The target is the ATP-dependent DNA helicase RecG from Eubacteriales.

Target sequence: MAPCFGVNEVLQVKIESLKKIISSGESITVEFKESKKKLNKDVYDSVCAFLNRHGGHLFLGVKDNGDIVGIDKDAVDQLKKDFVTSLNNPQMLNPAFYLAVEDVEIDGKTILYINVPESSQVHRCKGKIFDRNEDGDFDITNNTNLVVDCQVELTHFFT

Starting binder sequence: MSEIKKKLLKALRKFNYRSARIIRKIERKAYENGDDKVFDAAVELQAEVNKIIKKLMKLVKKIFR

Here is the predicted structure of the unmutated complex.
Amino acid sequence: MAPCFGVNEVLQVKIESLKKIISSGESITVEFKESKKKLNKDVYDSVCAFLNRHGGHLFLGVKDNGDIVGIDKDAVDQLKKDFVTSLNNPQMLNPAFYLAVEDVEIDGKTILYINVPESSQVHRCKGKIFDRNEDGDFDITNNTNLVVDCQVELTHFFT
Amino acid sequence: MSEIKKKLLKALRKFNYRSARIIRKIERKAYENGDDKVFDAAVELQAEVNKIIKKLMKLVKKIFR
Repeated sequence: MAPCFGVNEVLQVKIESLKKIISSGESITVEFKESKKKLNKDVYDSVCAFLNRHGGHLFLGVKDNGDIVGIDKDAVDQLKKDFVTSLNNPQMLNPAFYLAVEDVEIDGKTILYINVPESSQVHRCKGKIFDRNEDGDFDITNNTNLVVDCQVELTHFFT
Repeated sequence: MSEIKKKLLKALRKFNYRSARIIRKIERKAYENGDDKVFDAAVELQAEVNKIIKKLMKLVKKIFR
């Protein structure tokens, strides 16, 4: 939910930390989506992969190269609503999973930040099971060994 | 030659997965507890691991084409 000092105070402290994460680039735990006006269709693949593995940091309004381009101010509220609505739609993410979406101002640009945890269950996005490695998200639906690996790691740590 | 490449990439991926799991647990706990120092330390460590893994994987791919 909110950071330790409430939204505004935690946003200030988290801004410097978020800048460090963004400067590190995309990785097994960091994903950027440009999303200036509309959500990328594959954003939910990334959410699914994060939930199924180690969690991670999702930034909307940031290009793949780390450039903070921001979200159009008129689009911010609709993007947040679309993101949350889709995560609660079992046709999109199954099981559903609630994620807090923080809007953050960096260098005059508005971006969205989501700190995705690992889940206790394996999730599907539009029927597919996604995992993540150093190259990004990939479909493991038909890879029995990797699906079992995700299931074991998620359940093992919650017992 | 292709077998050596495959084995090395697999080992690097396993290391990446295992390190990310440990660091991410620490990072997430710090985030939830508002422990900014531990959170920032975990973020920095993960960033350094990411840089090393990317460099090593690129090197393996170049050497063992």

All structures and binding effects described here are computed, not measured.

## Step 1: positions 24 and 40

Here the binder substitutions p.Arg24His and p.Asp40Leu are examined. Arg24 lies against target His54, Gly55 and Gly56 and hydrogen-bonds to Asn115 and nearby backbone, while Asp40 bonds to target Ser17. Predicted binding is essentially unaffected, so the starting design remains the incumbent, the best so far.

His24 keeps the bond to target Asn115 and finds the Gly56 backbone, and Leu40 rests on target Ser17. Both seem to be adequate stand-ins.

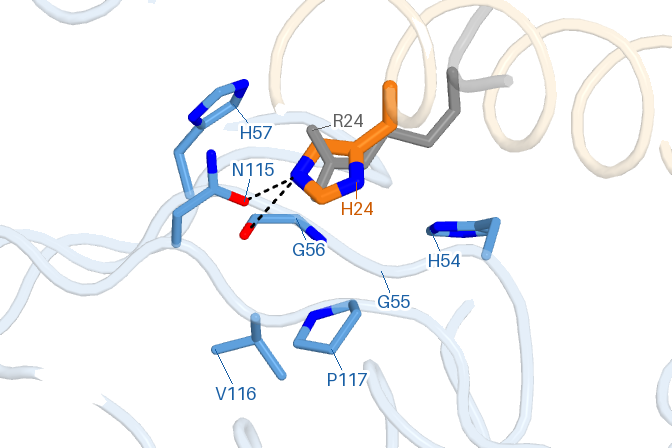
The p.Arg24His site, with the old side chain in gray, the new one in orange, and target residues including Gly56 and Asn115 in blue. Throughout, dashed lines are the polar contacts of just the one model drawn; the text follows the consensus of the predictions, so the two can differ.

## Step 2: positions 20, 24, 27 and 47

Binder Ala20 sits against target Ile28 and His54, Arg24 covers the target's Gly55–Gly56 pair, Glu27 hydrogen-bonds to target His57, and Ala47 grazes target Ser24. After p.Ala20Leu, p.Arg24His, p.Glu27His and p.Ala47Asn, the binder is predicted to bind far more loosely. The incumbent stays.

The binder cannot be placed reliably on the target, so contacts offer no explanation.

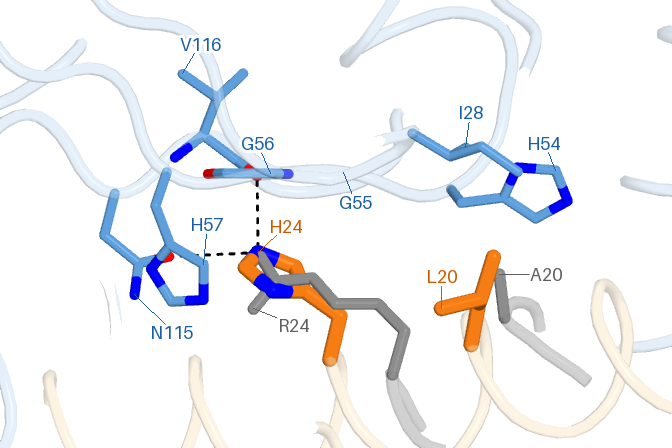
The p.Arg24His and p.Ala20Leu sites with target Ile28, His54 and Asn115.

## Step 3: positions 13, 27 and 44

Binder Arg13 and Glu44 form salt bridges with target Glu134 and Lys20, respectively, and Glu27 bonds to target His57. When p.Arg13Glu, p.Glu27Ser and p.Glu44Asp are applied, contact with the target is expected to weaken greatly. None is kept.

Asp44 preserves its salt bridge, but Glu13 and Ser27 have no stable partners. Reversing the charge that faces Glu134 and shortening the reach toward His57 are the likelier costs.

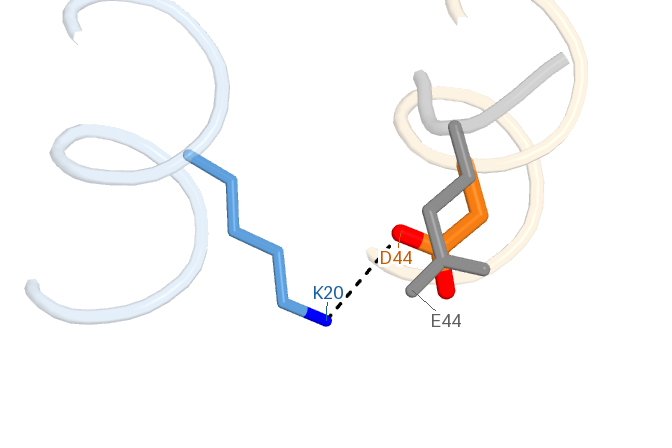
The p.Glu44Asp site beside target Lys20.

## Step 4: positions 19, 25 and 40

This step examines p.Ser19Ala, p.Lys25Arg and p.Asp40Leu. Ser19 has no regular contact, Lys25 leans on target Phe157, and Asp40 bonds to target Ser17. Predicted binding is enhanced, and all three enter the incumbent.

Arg25 forms a salt bridge with target Glu118, as binder Arg21 now does too. Leu40 lies along a target helix at Glu16, Ser17 and Lys20, while Ala19 remains unengaged. Charge pairing and added packing may both help, though their effects are not separated.

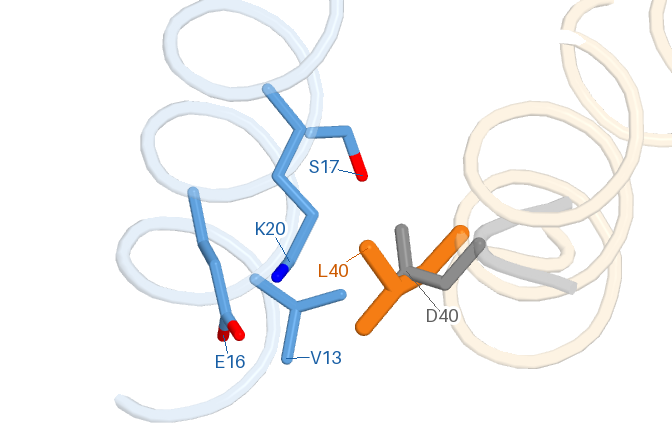
The p.Asp40Leu site with target Val13, Glu16, Ser17 and Lys20.

## Step 5: positions 24, 28 and 31

Binder Arg24 hydrogen-bonds to target Asn115 and the backbone of His54 and Val116, Arg28 to the target's Asn115 backbone, and Tyr31 to target Glu102. After p.Arg24Asp, p.Arg28Lys and p.Tyr31Met, modelled binding is much looser, and the incumbent stands.

Lys28 picks up backbone bonds at target Gly56 and Val116, but Asp24 only touches target Gly55, and Met31 hardly reaches the surface. Aspartate cannot donate hydrogen bonds to backbone carbonyls, which probably makes it a poor fit here.

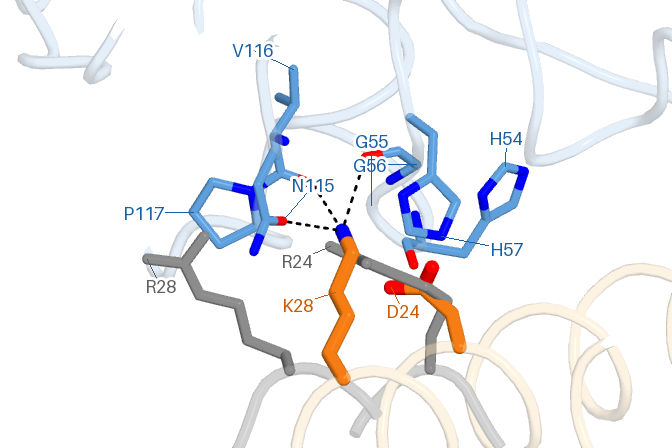
The p.Arg24Asp and p.Arg28Lys sites with target Gly55, Gly56, Asn115 and Val116.

## Step 6: positions 21, 31 and 57

Binder Arg21 pairs with target Glu118 and Glu153, Tyr31 bonds to target Glu102, and Met57 rests on target Glu134. With p.Arg21Leu, p.Tyr31Phe and p.Met57Glu applied, binding is expected to weaken sharply. The set is dropped.

Leu21 meets target His54 and Phe157 but forms no salt bridges. Phe31 retains its packing but lacks the hydroxyl for Glu102, and Glu57 disengages. Each substitution plausibly worsens the match to the target's acidic side chains.

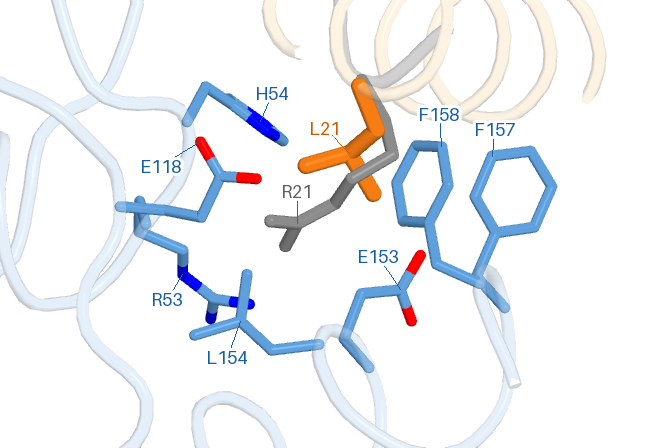
The p.Arg21Leu site with target His54, Glu118, Glu153 and Phe157.

## Step 7: positions 16, 24, 32 and 47

Here p.Asn16Glu, p.Arg24His, p.Glu32Phe and p.Ala47Ile are examined. Asn16 grazes target Ile28 and Glu134, Arg24 covers the target's glycine pair, Glu32 has no stable partner, and Ala47 just reaches target Ser24. Computed binding is enhanced, making this the incumbent.

His24 hydrogen-bonds to target Asn115 and the backbone of Gly56 and Val116. Glu16 meets target Ile28, Phe32 covers target Ala100 and Asn115, and Ile47 fits against target Lys20 and Ser24. Since His24 was part of a neutral pair in step 1, the added packing may explain the gain.

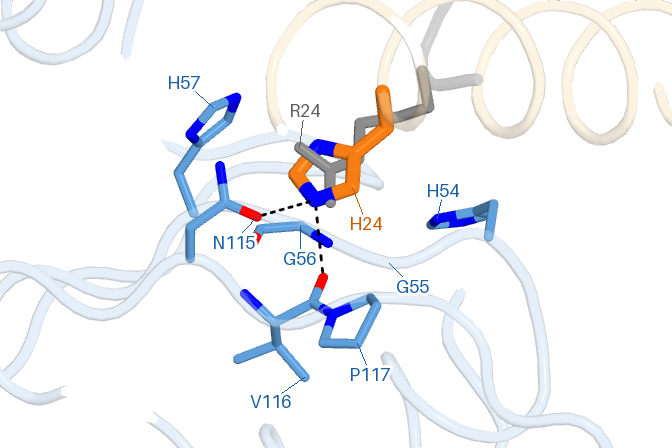
The p.Arg24His site with target Gly55, Gly56, His57, Asn115 and Val116.

## Step 8: positions 14, 27 and 32

Binder Lys14 forms salt bridges with target Asp149 and Glu153, Glu27 bonds to target His57, and Phe32 covers target Ala100 and Asn115. After p.Lys14Tyr, p.Glu27Val and p.Phe32Asn, the binder is predicted to bind more loosely. The incumbent is retained.

Tyr14 and Asn32 make no lasting contact, and Val27 only brushes the target. Lost charge pairing, hydrogen bonding and aromatic packing could all contribute.

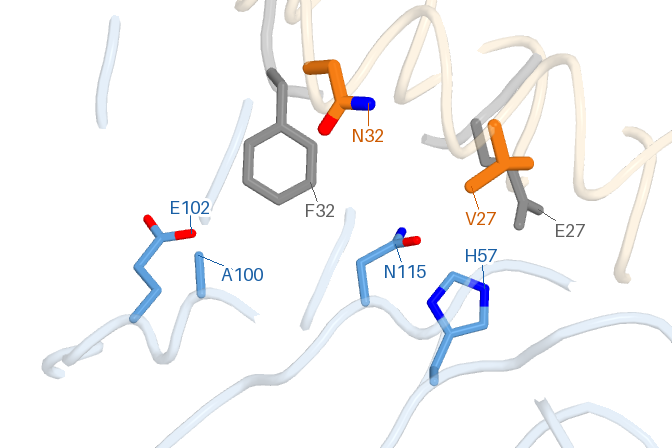
The p.Phe32Asn and p.Glu27Val sites with target His57, Ala100 and Asn115.

## Step 9: positions 17, 20, 24 and 31

Binder Tyr17 lies on target Arg53 and His54, Ala20 on His54, and His24 on the glycine pair, while Tyr31 contacts target Lys14, Glu102 and Tyr113. When p.Tyr17Ile, p.Ala20Tyr, p.His24Asn and p.Tyr31Lys are applied, contact with the target is expected to weaken. None is carried forward.

Ile17 keeps the same partners, and Tyr20 adds target Ile28 and Thr29. Asn24 bonds only to the target's Val116 backbone, and Lys31 pairs with Glu102 but leaves Tyr113. Losing the rings at 24 and 31 may outweigh the additions.

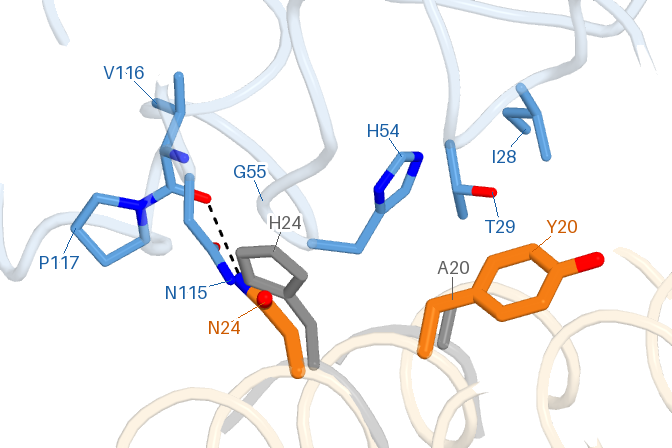
The p.His24Asn and p.Ala20Tyr sites with target Ile28, Thr29, Gly55 and Val116.

## Step 10: positions 24 and 27

This step examines p.His24Glu and p.Glu27Leu. His24 bonds to target Gly56, Asn115 and Val116, and Glu27 to target His57. Predicted binding is greatly diminished, so the incumbent holds.

Both new side chains touch His57, and Glu24 hydrogen-bonds to it, but the bonds made by His24 are gone. As in step 5, an acid seems ill suited to a site lined with backbone carbonyls, although Leu27 may share the cost.

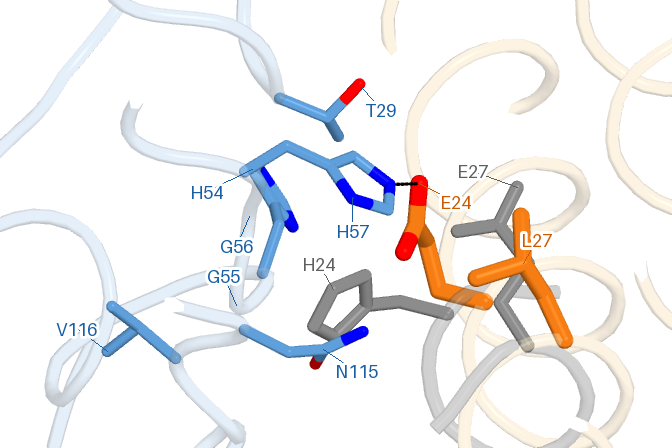
The p.His24Glu and p.Glu27Leu sites with target Thr29, Gly56 and His57.

## Step 11: positions 17, 21, 27 and 43

Binder Tyr17 lies on target Arg53 and His54, Arg21 pairs with target Glu153, Glu27 bonds to target His57, and Val43 touches target Ile21. After p.Tyr17Arg, p.Arg21Lys, p.Glu27Ile and p.Val43Ile, the binder is predicted to bind about as before. The incumbent is unchanged.

Arg17 gains salt bridges to target Asp149 and Glu153 but approaches the positive Arg53. Lys21 holds the Glu153 backbone without the salt bridge, Ile27 rests on His57, and Ile43 adds target Ser17. Gains and losses appear to cancel.

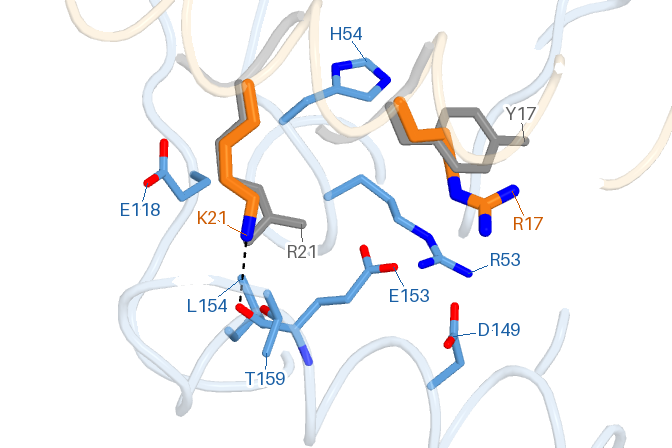
The p.Arg21Lys and p.Tyr17Arg sites with target Arg53, Glu118, Asp149 and Glu153.

## Step 12: positions 22 and 57

Neither Ile22 nor Met57 of the incumbent contacts the target consistently. When p.Ile22Lys and p.Met57Arg are applied, binding is expected to strengthen, and both join the incumbent.

Arg57 forms a salt bridge with target Glu134, whereas Lys22 only skims target Phe158. The bridge is the more evident explanation, though both substitutions add positive charge toward an acidic surface.

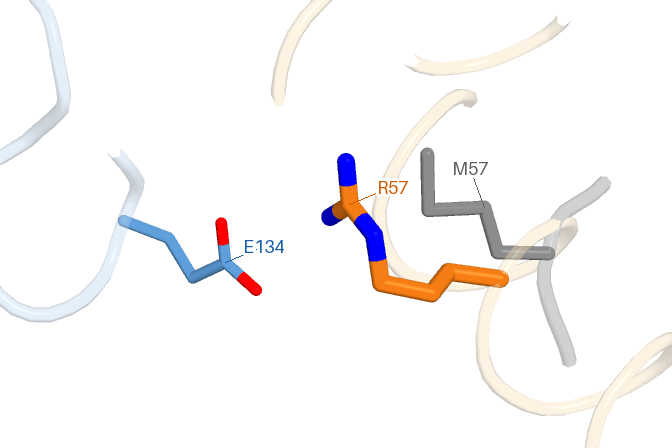
The p.Met57Arg site beside target Glu134.

## Step 13: positions 22, 24, 32 and 36

Here p.Lys22Ala, p.His24Leu, p.Phe32Met and p.Asp36Asn are examined. Lys22 skims target Phe158, His24 bonds around the glycine pair, Phe32 covers target Asn115, and Asp36 touches target Val13 and Lys14. Modelled binding is strongly diminished, and the set is discarded.

Ala22 and Met32 lose touch, while Asn36 adds a backbone bond to target Val10. Leu24 fills its site without hydrogen bonds, suggesting that packing alone is insufficient there.

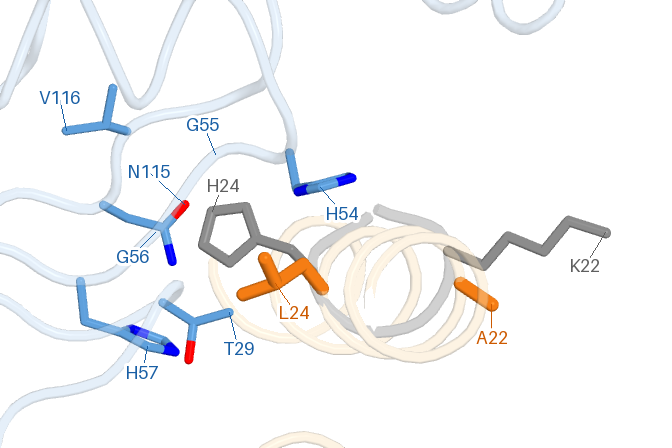
The p.His24Leu and p.Lys22Ala sites with target Gly55, Gly56, Asn115 and Val116.

## Step 14: positions 13, 18, 24 and 57

Binder Arg13 and Arg57 pair with target Glu134, Arg18 pairs with target Glu153, and His24 bonds to target Gly56, Asn115 and Val116. After p.Arg13Ala, p.Arg18Gln, p.His24Tyr and p.Arg57Ala, the binder is predicted to bind far more loosely. The incumbent stays.

Tyr24 reproduces the histidine's hydrogen bonds, but Ala13, Gln18 and Ala57 find no partners. This points toward the missing salt bridges, without proving tyrosine harmless.

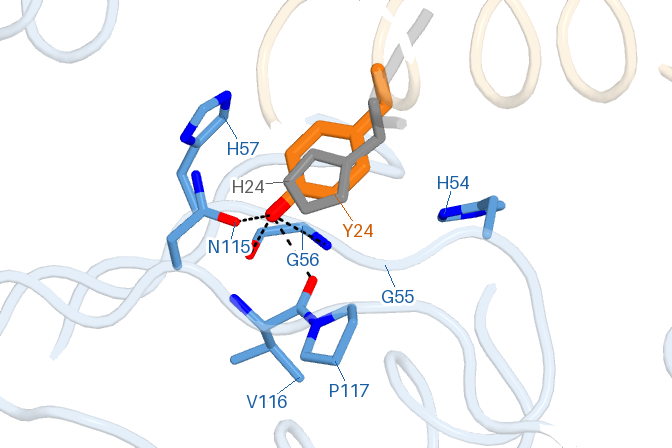
The p.His24Tyr site with target Gly56, Asn115 and Val116.

## Step 15: positions 16 and 20

Binder Glu16 rests on target Ile28, near the like-charged Glu134, and Ala20 on target His54. With p.Glu16Met and p.Ala20Ile applied, contact with the target is expected to weaken. Neither is kept.

Met16 disengages and Ile20 still meets His54, while binder Tyr17 shifts from target Arg53 and Arg132 toward Ile28 and Glu134. Bulk at 20 may displace this neighbor, outweighing any relief of charge repulsion.

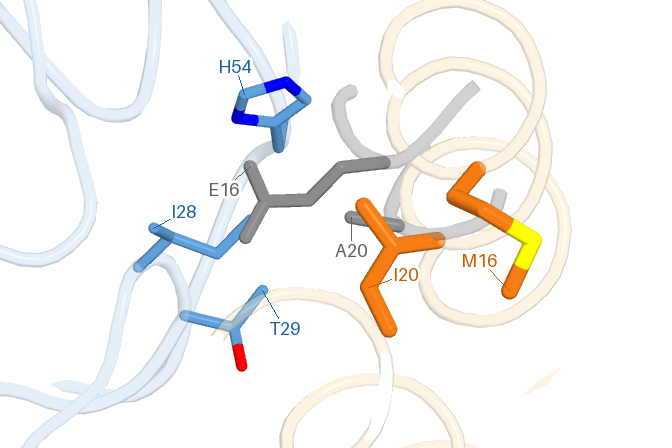
The p.Ala20Ile and p.Glu16Met sites with target Ile28, Thr29 and His54.

## Step 16: positions 32, 36, 46 and 57

This step examines p.Phe32Tyr, p.Asp36Ile, p.Gln46Arg and p.Arg57Tyr. Phe32 covers target Asn115, Asp36 touches target Val13 and Lys14, Gln46 grazes target Thr29, and Arg57 pairs with target Glu134. Predicted binding is diminished, leaving the incumbent in place.

Tyr32 keeps its contact, Ile36 adds target Val10, and Arg46 makes only glancing contacts. Tyr57 gives up the Glu134 salt bridge, probably the main cost.

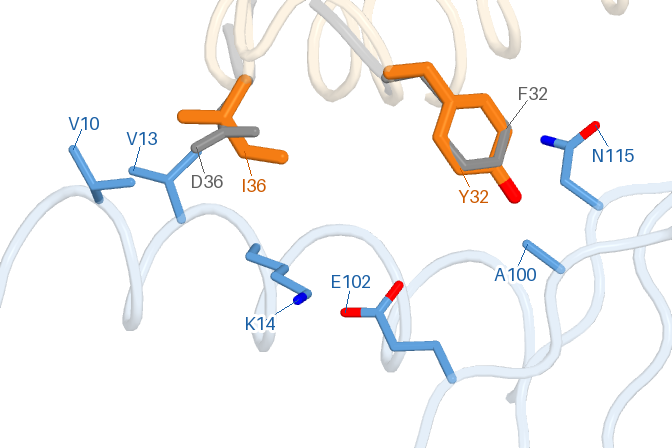
The p.Asp36Ile and p.Phe32Tyr sites with target Val10, Val13, Lys14 and Asn115.

## Step 17: positions 16 and 20

Binder Glu16 and Ala20 sit against target Ile28 and His54, respectively. After p.Glu16Tyr and p.Ala20Tyr, computed binding is much looser, and neither is adopted.

Tyr16 scarcely reaches target Thr29, while Tyr20 presses on Thr29 and His54. Binder Tyr17 loses target Arg53 and Arg132, and Arg18 loses target Glu153. The large rings may push this stretch of helix out of position.

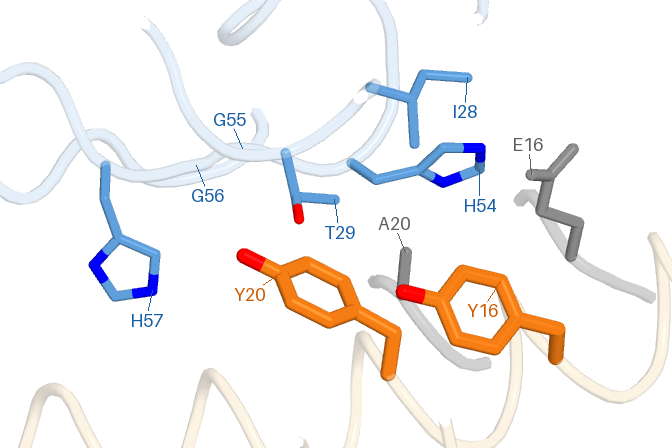
The p.Ala20Tyr and p.Glu16Tyr sites with target Ile28, Thr29 and His54.

## The resulting design

The overall best is the incumbent from step 12, predicted to bind far better than the start. It carries p.Ser19Ala, p.Lys25Arg and p.Asp40Leu from step 4; p.Asn16Glu, p.Arg24His, p.Glu32Phe and p.Ala47Ile from step 7; and p.Ile22Lys and p.Met57Arg from step 12.

Final binder sequence: MSEIKKKLLKALRKFEYRAARKIHRIERKAYFNGDDKVFLAAVELQIEVNKIIKKLRKLVKKIFR

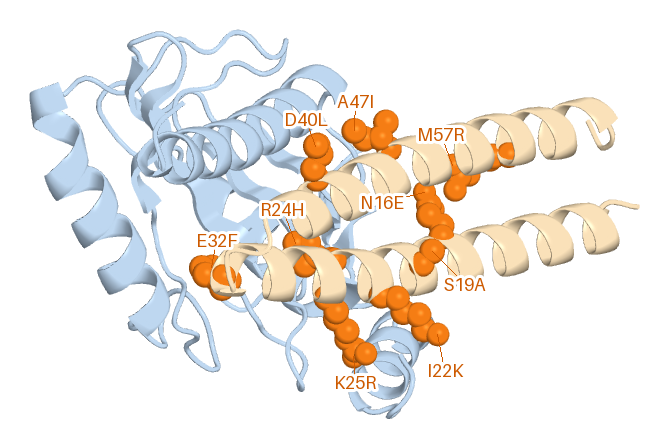
The whole final complex, with the target pale blue, the binder pale orange, and side chains that differ from the start as orange spheres.

## What this target wants

Every step combines substitutions, so preferences at single positions are inferences. At binder position 24, in the first helix, the predictions favor histidine or arginine, which can lie across target Gly55 and Gly56 while hydrogen-bonding to Asn115 and exposed backbone. Designs with an acid, leucine or the shorter asparagine there fare worse.

The predictions also favor positive side chains facing the target's acidic residues: binder Arg13 and Arg57 at Glu134, Arg18 and Arg21 near Glu153, and Arg25 at Glu118. Position 20 does best as a small alanine against target His54, beside binder Tyr17 on target Arg53 and His54. Aromatic rings suit 31 and 32, with the Tyr31 hydroxyl reaching target Glu102. Glu27 supplies a hydrogen bond to target His57, though isoleucine is tolerated in one combination.

On the second helix, the favored design lays hydrophobic Phe39, Leu40, Val43 and Ile47 along the target helix from Val13 to Ser24, with binder Glu44 paired to target Lys20. The predictions argue most against losing hydrogen-bond donors at 24, adding bulk at 16 and 20, and removing or reversing the positive charges that meet the target's glutamates.